User: The target is a periplasmic heavy metal sensor from Campylobacterota, possibly just one domain of it.

Target sequence: MLKKSKYLLSAALLGLLVSFTPASQLEAAPMKKGSKPFLIQNPNLPHLTMLVKKMWDSKELALTPKQKKELLQVRKQTLSSVMGLKKKIMPLEQKIAKLSQQGVAPQELKSLVDKVASYKAQATMTHLQCIYDTKKILSKEQLRTLLHK

Starting nanobody, numbered sequentially along the chain: QVQLQESGGGLVQAGGSLRLSCAASEHTFNPYLVGWFRQAPGKEREFVAAIDWSSGSTYYADSVKGRFTISRDNAKRTQYLQMSSLKPEDTAVYYCAADFLGGTLTKPELVDYWGQGTQVTVSS

This is the structural model for those sequences.
Amino acid sequence: MLKKSKYLLSAALLGLLVSFTPASQLEAAPMKKGSKPFLIQNPNLPHLTMLVKKMWDSKELALTPKQKKELLQVRKQTLSSVMGLKKKIMPLEQKIAKLSQQGVAPQELKSLVDKVASYKAQATMTHLQCIYDTKKILSKEQLRTLLHK
Amino acid sequence: QVQLQESGGGLVQAGGSLRLSCAASEHTFNPYLVGWFRQAPGKEREFVAAIDWSSGSTYYADSVKGRFTISRDNAKRTQYLQMSSLKPEDTAVYYCAADFLGGTLTKPELVDYWGQGTQVTVSS
Repeated sequence: MLKKSKYLLSAALLGLLVSFTPASQLEAAPMKKGSKPFLIQNPNLPHLTMLVKKMWDSKELALTPKQKKELLQVRKQTLSSVMGLKKKIMPLEQKIAKLSQQGVAPQELKSLVDKVASYKAQATMTHLQCIYDTKKILSKEQLRTLLHK
Repeated sequence: QVQLQESGGGLVQAGGSLRLSCAASEHTFNPYLVGWFRQAPGKEREFVAAIDWSSGSTYYADSVKGRFTISRDNAKRTQYLQMSSLKPEDTAVYYCAADFLGGTLTKPELVDYWGQGTQVTVSS
């Protein structure tokens, strides 16, 4: 148990660096910021759908009509999944916040927190699938162009 | 599914003003960008204006800069287009639009959700 805890703490340190947010002080304020990240924030996991949109008609990227049709399908699938997950995540986060403001102990919130974490994991899988599908449509040269712009 | 509903269109004389509204049905509505396009008879749908939902930063087509102002009310899930100094060339069906995955809102084919449209007619 102790050795397993040491290894988990080492992995948790890396995970904590990835998952921790500095005390942003959500401003205690109404916190409804424009977009909340459900995804891993790392430059090696780019938001290819957004980058492709910014360069849609670029001569440098040179998307073909076939590629445009396929990329729009990837975007539609990604949008559907993300919107479905937002509908599940946002009410749970609101409930967690309300209960916390009422003084509910963190242990009593664990099942809600775990459920949110599971939906956020699904959002990460959606992002990874979007990256994978997009890379299959683009040439290596096109992908290089997107990532260096 | 997000539904967008425009209102405020109508007939106005050149030089006049109109205010368009677009309300979202989804109370968890939280896009990246919202905006307006327009389509005159026989022409393609063209970008008019956009606003970043969170920051409030605005973007305008050159043809409307200085005459149109886009705004939003996050609490009401509503965006507005204040149109002033209207010209006959502004006659079109105006569509509100939303982008949820990020990027840009300047191409109709890249819009995630459309409203139904509202007619604006500017008489000379």

Expert: Every structure and binding outcome here is a prediction, and nothing has been measured.

User: The first design combines D99F, T104S and D112E in CDR3. The binder's Asp99 forms salt bridges with target Lys53 and Arg75, Thr104 packs against Lys53 and hydrogen-bonds to it through the backbone, and Asp112 pairs with Arg75 and touches Leu79. Gain, loss or no change?

Expert: A large predicted loss, with no reliable bound structure. Removing Asp99's charge beside two basic residues is a plausible cause, but the three replacements can't be separated. The starting nanobody remains the reference.

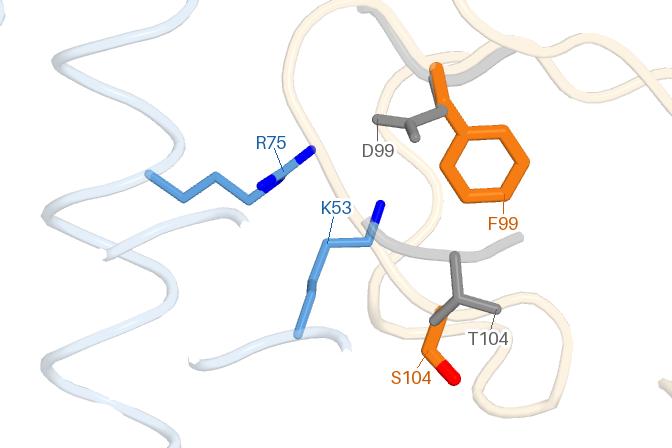
T104S and D99F laid onto the earlier pose near target Lys53 and Arg75, with old side chains gray, new ones orange and target residues blue. Each close-up shows one of several predicted models, with close polar atoms joined by dashes; the discussion ignores those that don't recur across predictions.

User: Gly103 in CDR3 only grazes target Met50, Lys53 and Lys54. Would G103Y bind any differently from the reference?

Expert: Yes, far more weakly in the prediction, which finds no convincing complex. The loop may have no room for a ring here, or may need glycine's backbone flexibility.

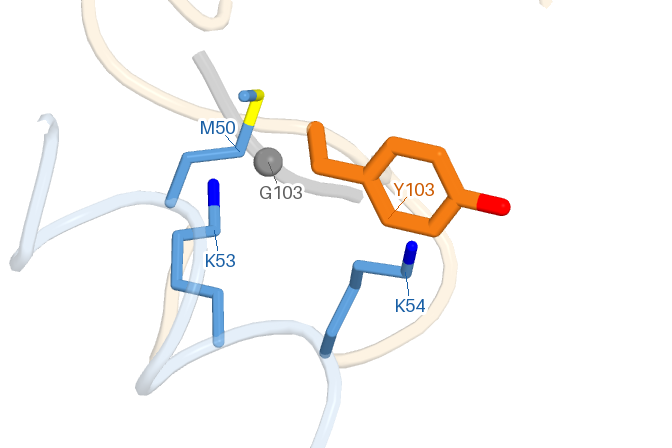
G103Y beside target Met50, Lys53 and Lys54.

User: Phe100 in CDR3 rests against target Leu79 and Met83. Does F100M strengthen binding?

Expert: Yes, predicted binding is stronger. Methionine keeps both contacts, while the binder shifts and its Glu26 gains a salt bridge with target Lys87. A flexible chain may settle against this hydrophobic helix surface more easily than a rigid ring. This design becomes the reference.

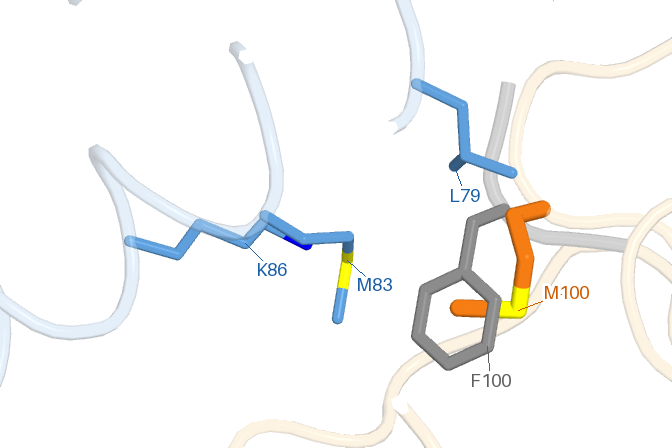
F100M with target Leu79, Met83 and Lys86.

User: Asn30 in CDR1 now just brushes target Lys86. Should N30S be avoided?

Expert: Not necessarily; it's predicted to be neutral. Serine brushes Lys86 too, so little seems to be at stake. The reference keeps Asn30.

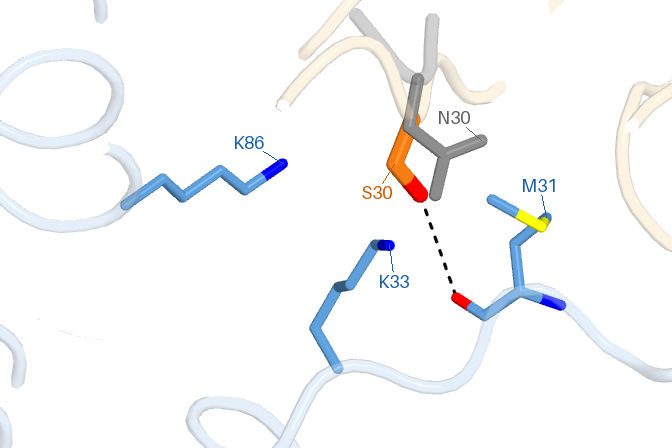
N30S near target Met31, Lys33 and Lys86.

User: Leu110 in CDR3 lies against target Lys53 and Trp56, and its backbone hydrogen-bonds to Lys53. Gain, loss or no change from L110W?

Expert: A large computed loss, and no dependable binding pose emerges. Tryptophan is probably too bulky for the space leucine fills.

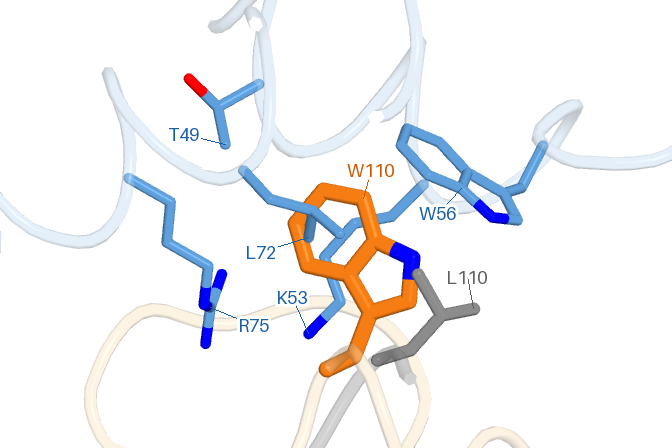
L110W among target Thr49, Lys53, Trp56, Leu72 and Arg75.

User: Thr104 hydrogen-bonds to target Lys53 through its backbone. Would T104W change how well the nanobody binds?

Expert: Yes, it is expected to bind more weakly. Tryptophan leans on target Lys54, but the Lys53 bond disappears. So do binder Gly102's backbone bond to Arg75 and Leu101's contact with Thr49, suggesting that the large ring displaces the loop.

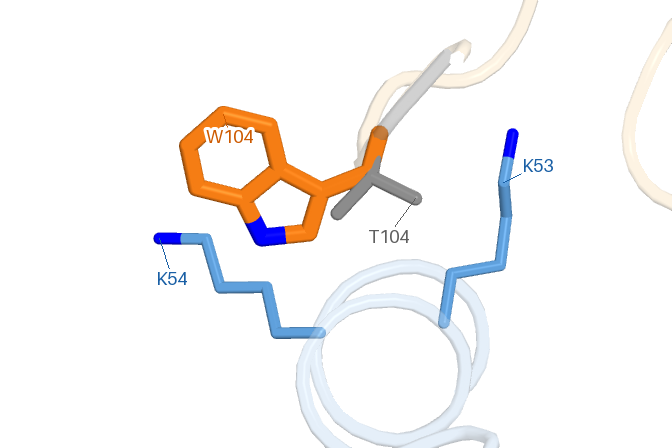
T104W beside target Lys53 and Lys54.

User: Next come D99L, L101F and G102P. Asp99 bridges target Lys53 and Arg75, Leu101 nestles against Thr49, Arg75, Thr78 and Leu79, and Gly102's backbone bonds to Arg75. Do these strengthen binding?

Expert: No, predicted binding is far weaker, with no trustworthy pose. The design removes a charge, enlarges a closely packed side chain and stiffens the backbone all at once, and any of these could be responsible.

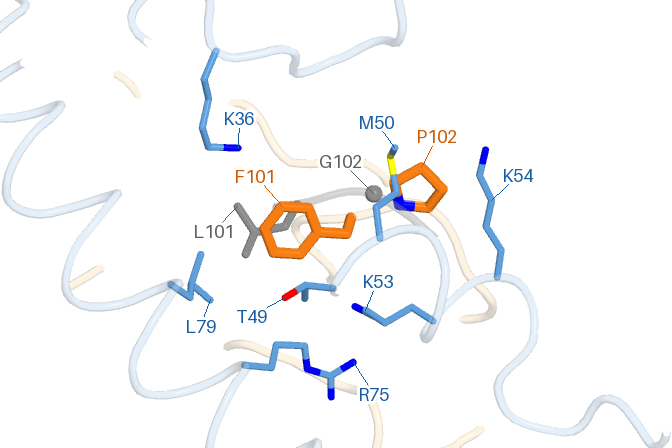
L101F and G102P near target Lys36, Thr49, Met50, Lys53, Lys54, Arg75 and Leu79.

User: Thr28 in CDR1 touches target Met90. Should T28Y be avoided?

Expert: No, it boosts predicted binding. Tyrosine spans target Met83, Lys86, Lys87 and Met90, and binder Tyr113 also reaches Met83. The broad ring likely suits this surface of methionines and lysine hydrocarbon chains, enough to outweigh losing the salt bridge from binder Glu26 to Lys87. This is the new reference.

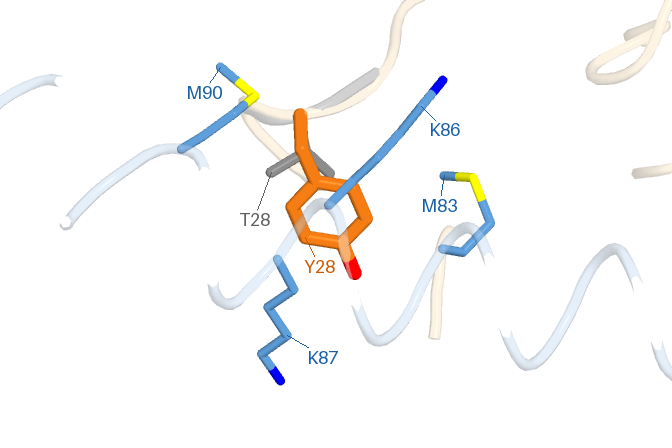
T28Y against target Met83, Lys86, Lys87 and Met90, with the old binder laid onto the new pose.

User: In this reference, Asn30's backbone hydrogen-bonds to target Lys33. Gain, loss or no change from N30S now?

Expert: No change is predicted. Serine gives up that bond and only skims Lys86, while binder Leu101 picks up target Val82. The bond to the target's loop appears dispensable. The replacement isn't kept.

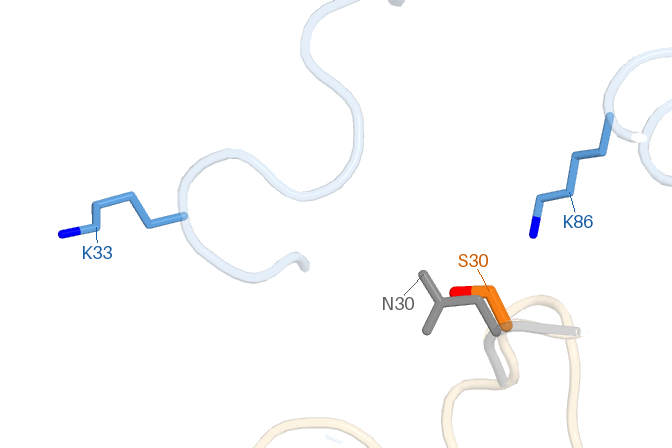
N30S near target Lys33 and Lys86.

User: Take D52S and Y59I in CDR2, plus G102E. Asp52 hydrogen-bonds to the backbone of target Ala29, Tyr59 touches target Leu26, and Gly102's backbone bonds to Arg75. Would this design bind any differently?

Expert: No, essentially no differently in the prediction. Ser52 and Ile59 make no lasting contact, and Glu102 hardly reaches Met50. The binder shifts, Asp99 loses its bridge to Arg75, and Leu101 trades Thr78 and Leu79 for Met50 and Lys53. The contacts don't explain why so many losses cost so little. The reference stands.

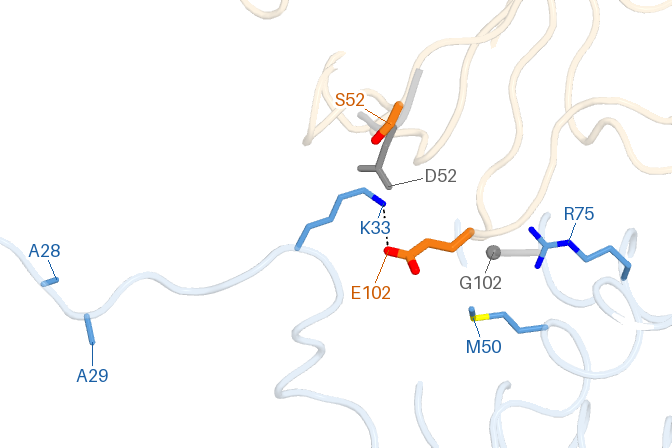
G102E and D52S with target Ala28, Ala29, Lys33, Met50 and Arg75.

User: Now N30S, Y59R and T104A together. Asn30 bonds to target Lys33 and Tyr59 touches Leu26. Thr104 packs against Lys53 and hydrogen-bonds both to it and to Leu26's backbone. Do they strengthen binding?

Expert: Yes, modelled binding strengthens. Ala104 keeps the backbone bond to Lys53, Ser30 lightly touches Gly34, Lys36 and Lys86, and Arg59 has no stable partner. Binder Lys107 also comes near the like-charged target Lys68. None of this clearly explains the gain. N30S alone is neutral, which hints at the other two or the combination. All three enter the reference.

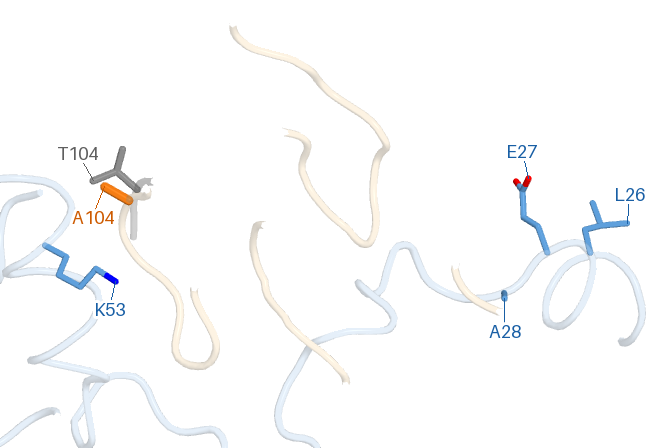
T104A near target Leu26, Glu27, Ala28 and Lys53.

User: Gly103 still makes only glancing contact with target Met50, Lys53 and Lys54. Should G103L be avoided?

Expert: Yes, predicted binding drops sharply. Leucine packs against all three, and the binder shifts, gaining contacts from its Phe29 to Met83, Ser30 to Lys86 and Leu101 to Lys53. But Leu101 leaves target Thr78 and Leu79, so the added contacts seem to come at the expense of the loop's fit.

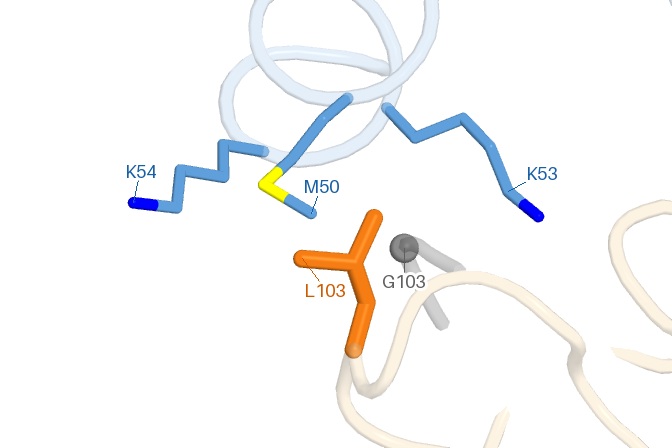
G103L beside target Met50, Lys53 and Lys54.

User: Glu109 in CDR3 lies against target Trp56 and hydrogen-bonds to it. Gain, loss or no change from E109M?

Expert: A predicted loss. Methionine packs against Trp56 and Leu72, binder His27 reaches Met90, and binder Lys107 moves away from Lys68. The hydrogen bond is gone, though, and it is probably worth more than the extra hydrophobic contact.

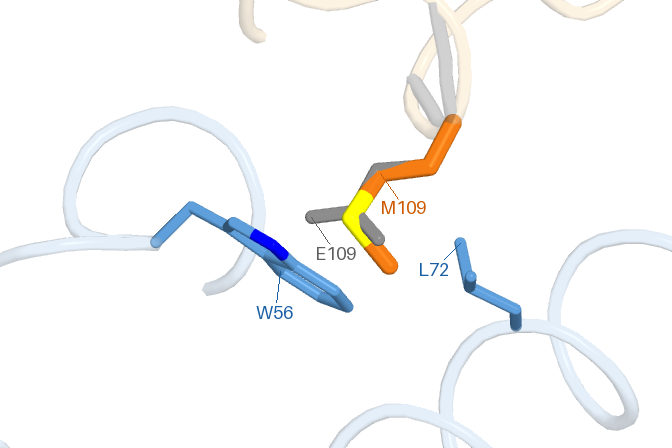
E109M with target Trp56 and Leu72, the old binder laid onto the new pose.

User: Consider M100T, G102Y and Y113F in CDR3. Met100 and Tyr113 both cover target Leu79 and Met83, and Gly102's backbone bonds to Arg75. Would binding differ from the reference?

Expert: Yes, it is computed to be much weaker. Phe113 keeps both contacts, but Thr100 scarcely reaches Leu79, Tyr102 merely grazes Met50 and Lys53 without the Arg75 bond, and Leu101 loses Thr78. Poorer coverage of the hydrophobic patch may contribute, though no one replacement can be blamed.

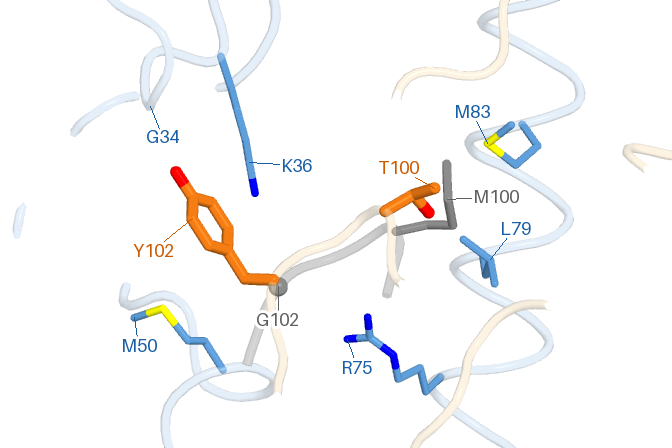
G102Y and M100T with target Gly34, Lys36, Met50, Arg75, Leu79 and Met83.

User: Does M100I strengthen binding, given that Met100 sits on target Leu79 and Met83?

Expert: No, predicted binding stays about the same. Isoleucine loses Met83 but holds Leu79, which may be enough for a hydrophobic side chain here. Met100 stays.

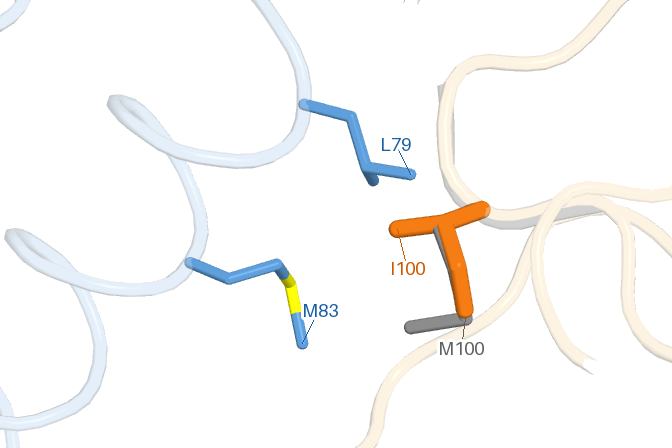
M100I beside target Leu79 and Met83.

User: Asp99 pairs with target Lys53 and Arg75, Gly103 skims Met50, Lys53 and Lys54, and Leu110 contacts Lys53 and Trp56. Should combining D99N, G103N and L110F be avoided?

Expert: Yes, expected binding falls steeply, and no credible complex forms. Lost charge at 99, a side chain at 103 and a ring at 110 each echo earlier losses, but their shares are unknown.

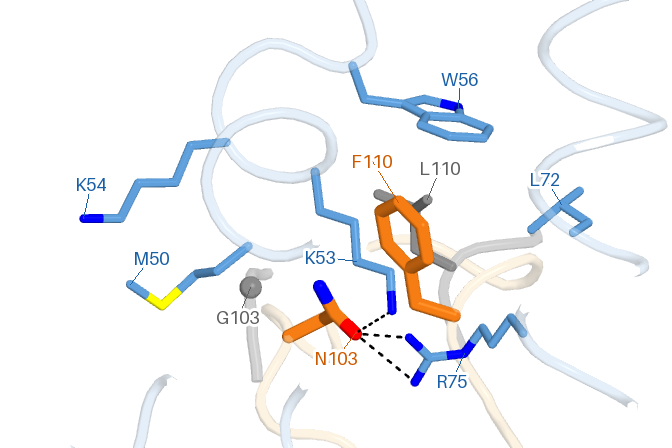
L110F and G103N among target Met50, Lys53, Lys54, Trp56, Leu72 and Arg75.

User: Ser54 in CDR2 touches target Lys32. Gain, loss or no change from S54N?

Expert: No predicted change. Asparagine touches the neighboring Lys33 instead, suggesting that this target loop accepts either small polar residue. The reference keeps serine.

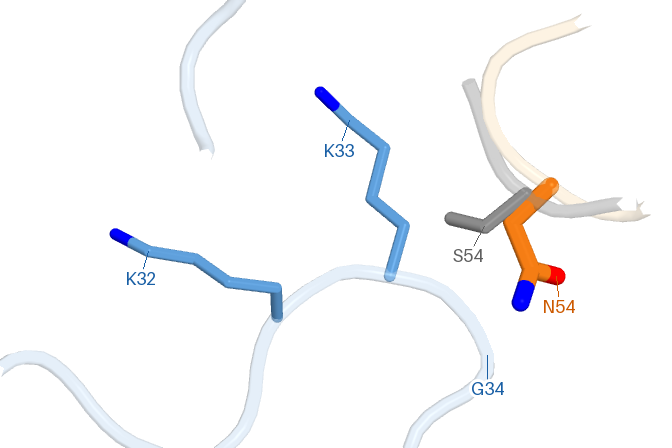
S54N near target Lys32, Lys33 and Gly34.

User: Would G103A bind any differently, with a methyl group added where glycine skims target Met50, Lys53 and Lys54?

Expert: Yes, far more weakly by prediction. Alanine packs against Met50 and Lys53, and the contacts show no obvious damage. Since tyrosine and leucine also do badly, the loop likely needs a backbone shape or close approach that only glycine allows.

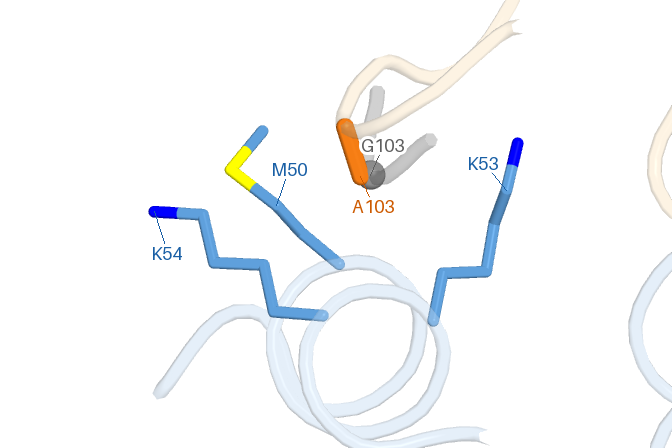
G103A beside target Met50, Lys53 and Lys54.

User: Which design is best overall, and what does this target want from a binder?

Expert: The best carries T28Y, N30S, Y59R, F100M and T104A, and is predicted to bind far better than the starting nanobody.

Final sequence: QVQLQESGGGLVQAGGSLRLSCAASEHYFSPYLVGWFRQAPGKEREFVAAIDWSSGSTRYADSVKGRFTISRDNAKRTQYLQMSSLKPEDTAVYYCAADMLGGALTKPELVDYWGQGTQVTVSS

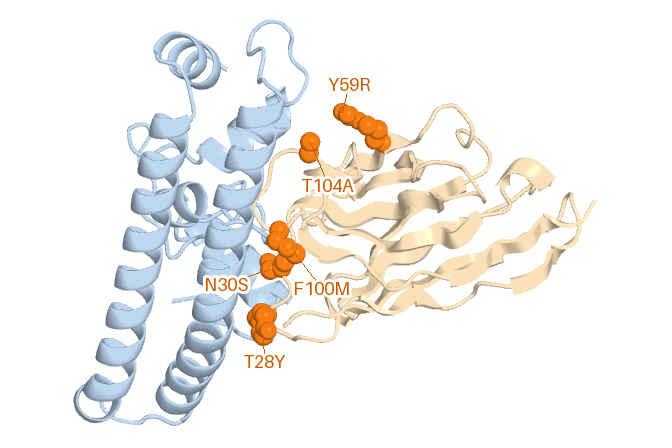
The whole final complex, with the target pale blue, the binder pale orange and side chains that differ from the start as orange spheres.

The predictions favor a CDR3 that combines acidic and hydrophobic side chains against the target's helices. Binder Asp99 pairs with Lys53 and Arg75, Asp112 with Arg75, and Lys107 with Asp57, while Glu109 hydrogen-bonds to Trp56. Every design replacing Asp99 does badly, though each also has other replacements. The backbone at binder positions 102, 104 and 110 adds hydrogen bonds to Arg75 and Lys53.

For packing, they favor methionine or isoleucine at binder position 100, with Leu101 and Tyr113 alongside on target Leu79, and leucine at 110 against Trp56. In CDR1, tyrosine at 28 covers the helix from Met83 to Met90. Binder positions 30 and 54 tolerate the small polar swaps tried, and the contacts from 52 and 59 look dispensable.

They favor keeping glycine at 103 and a small residue at 104, and avoiding tryptophan at 104 or 110 and trading Glu109's hydrogen bond for hydrophobic contact.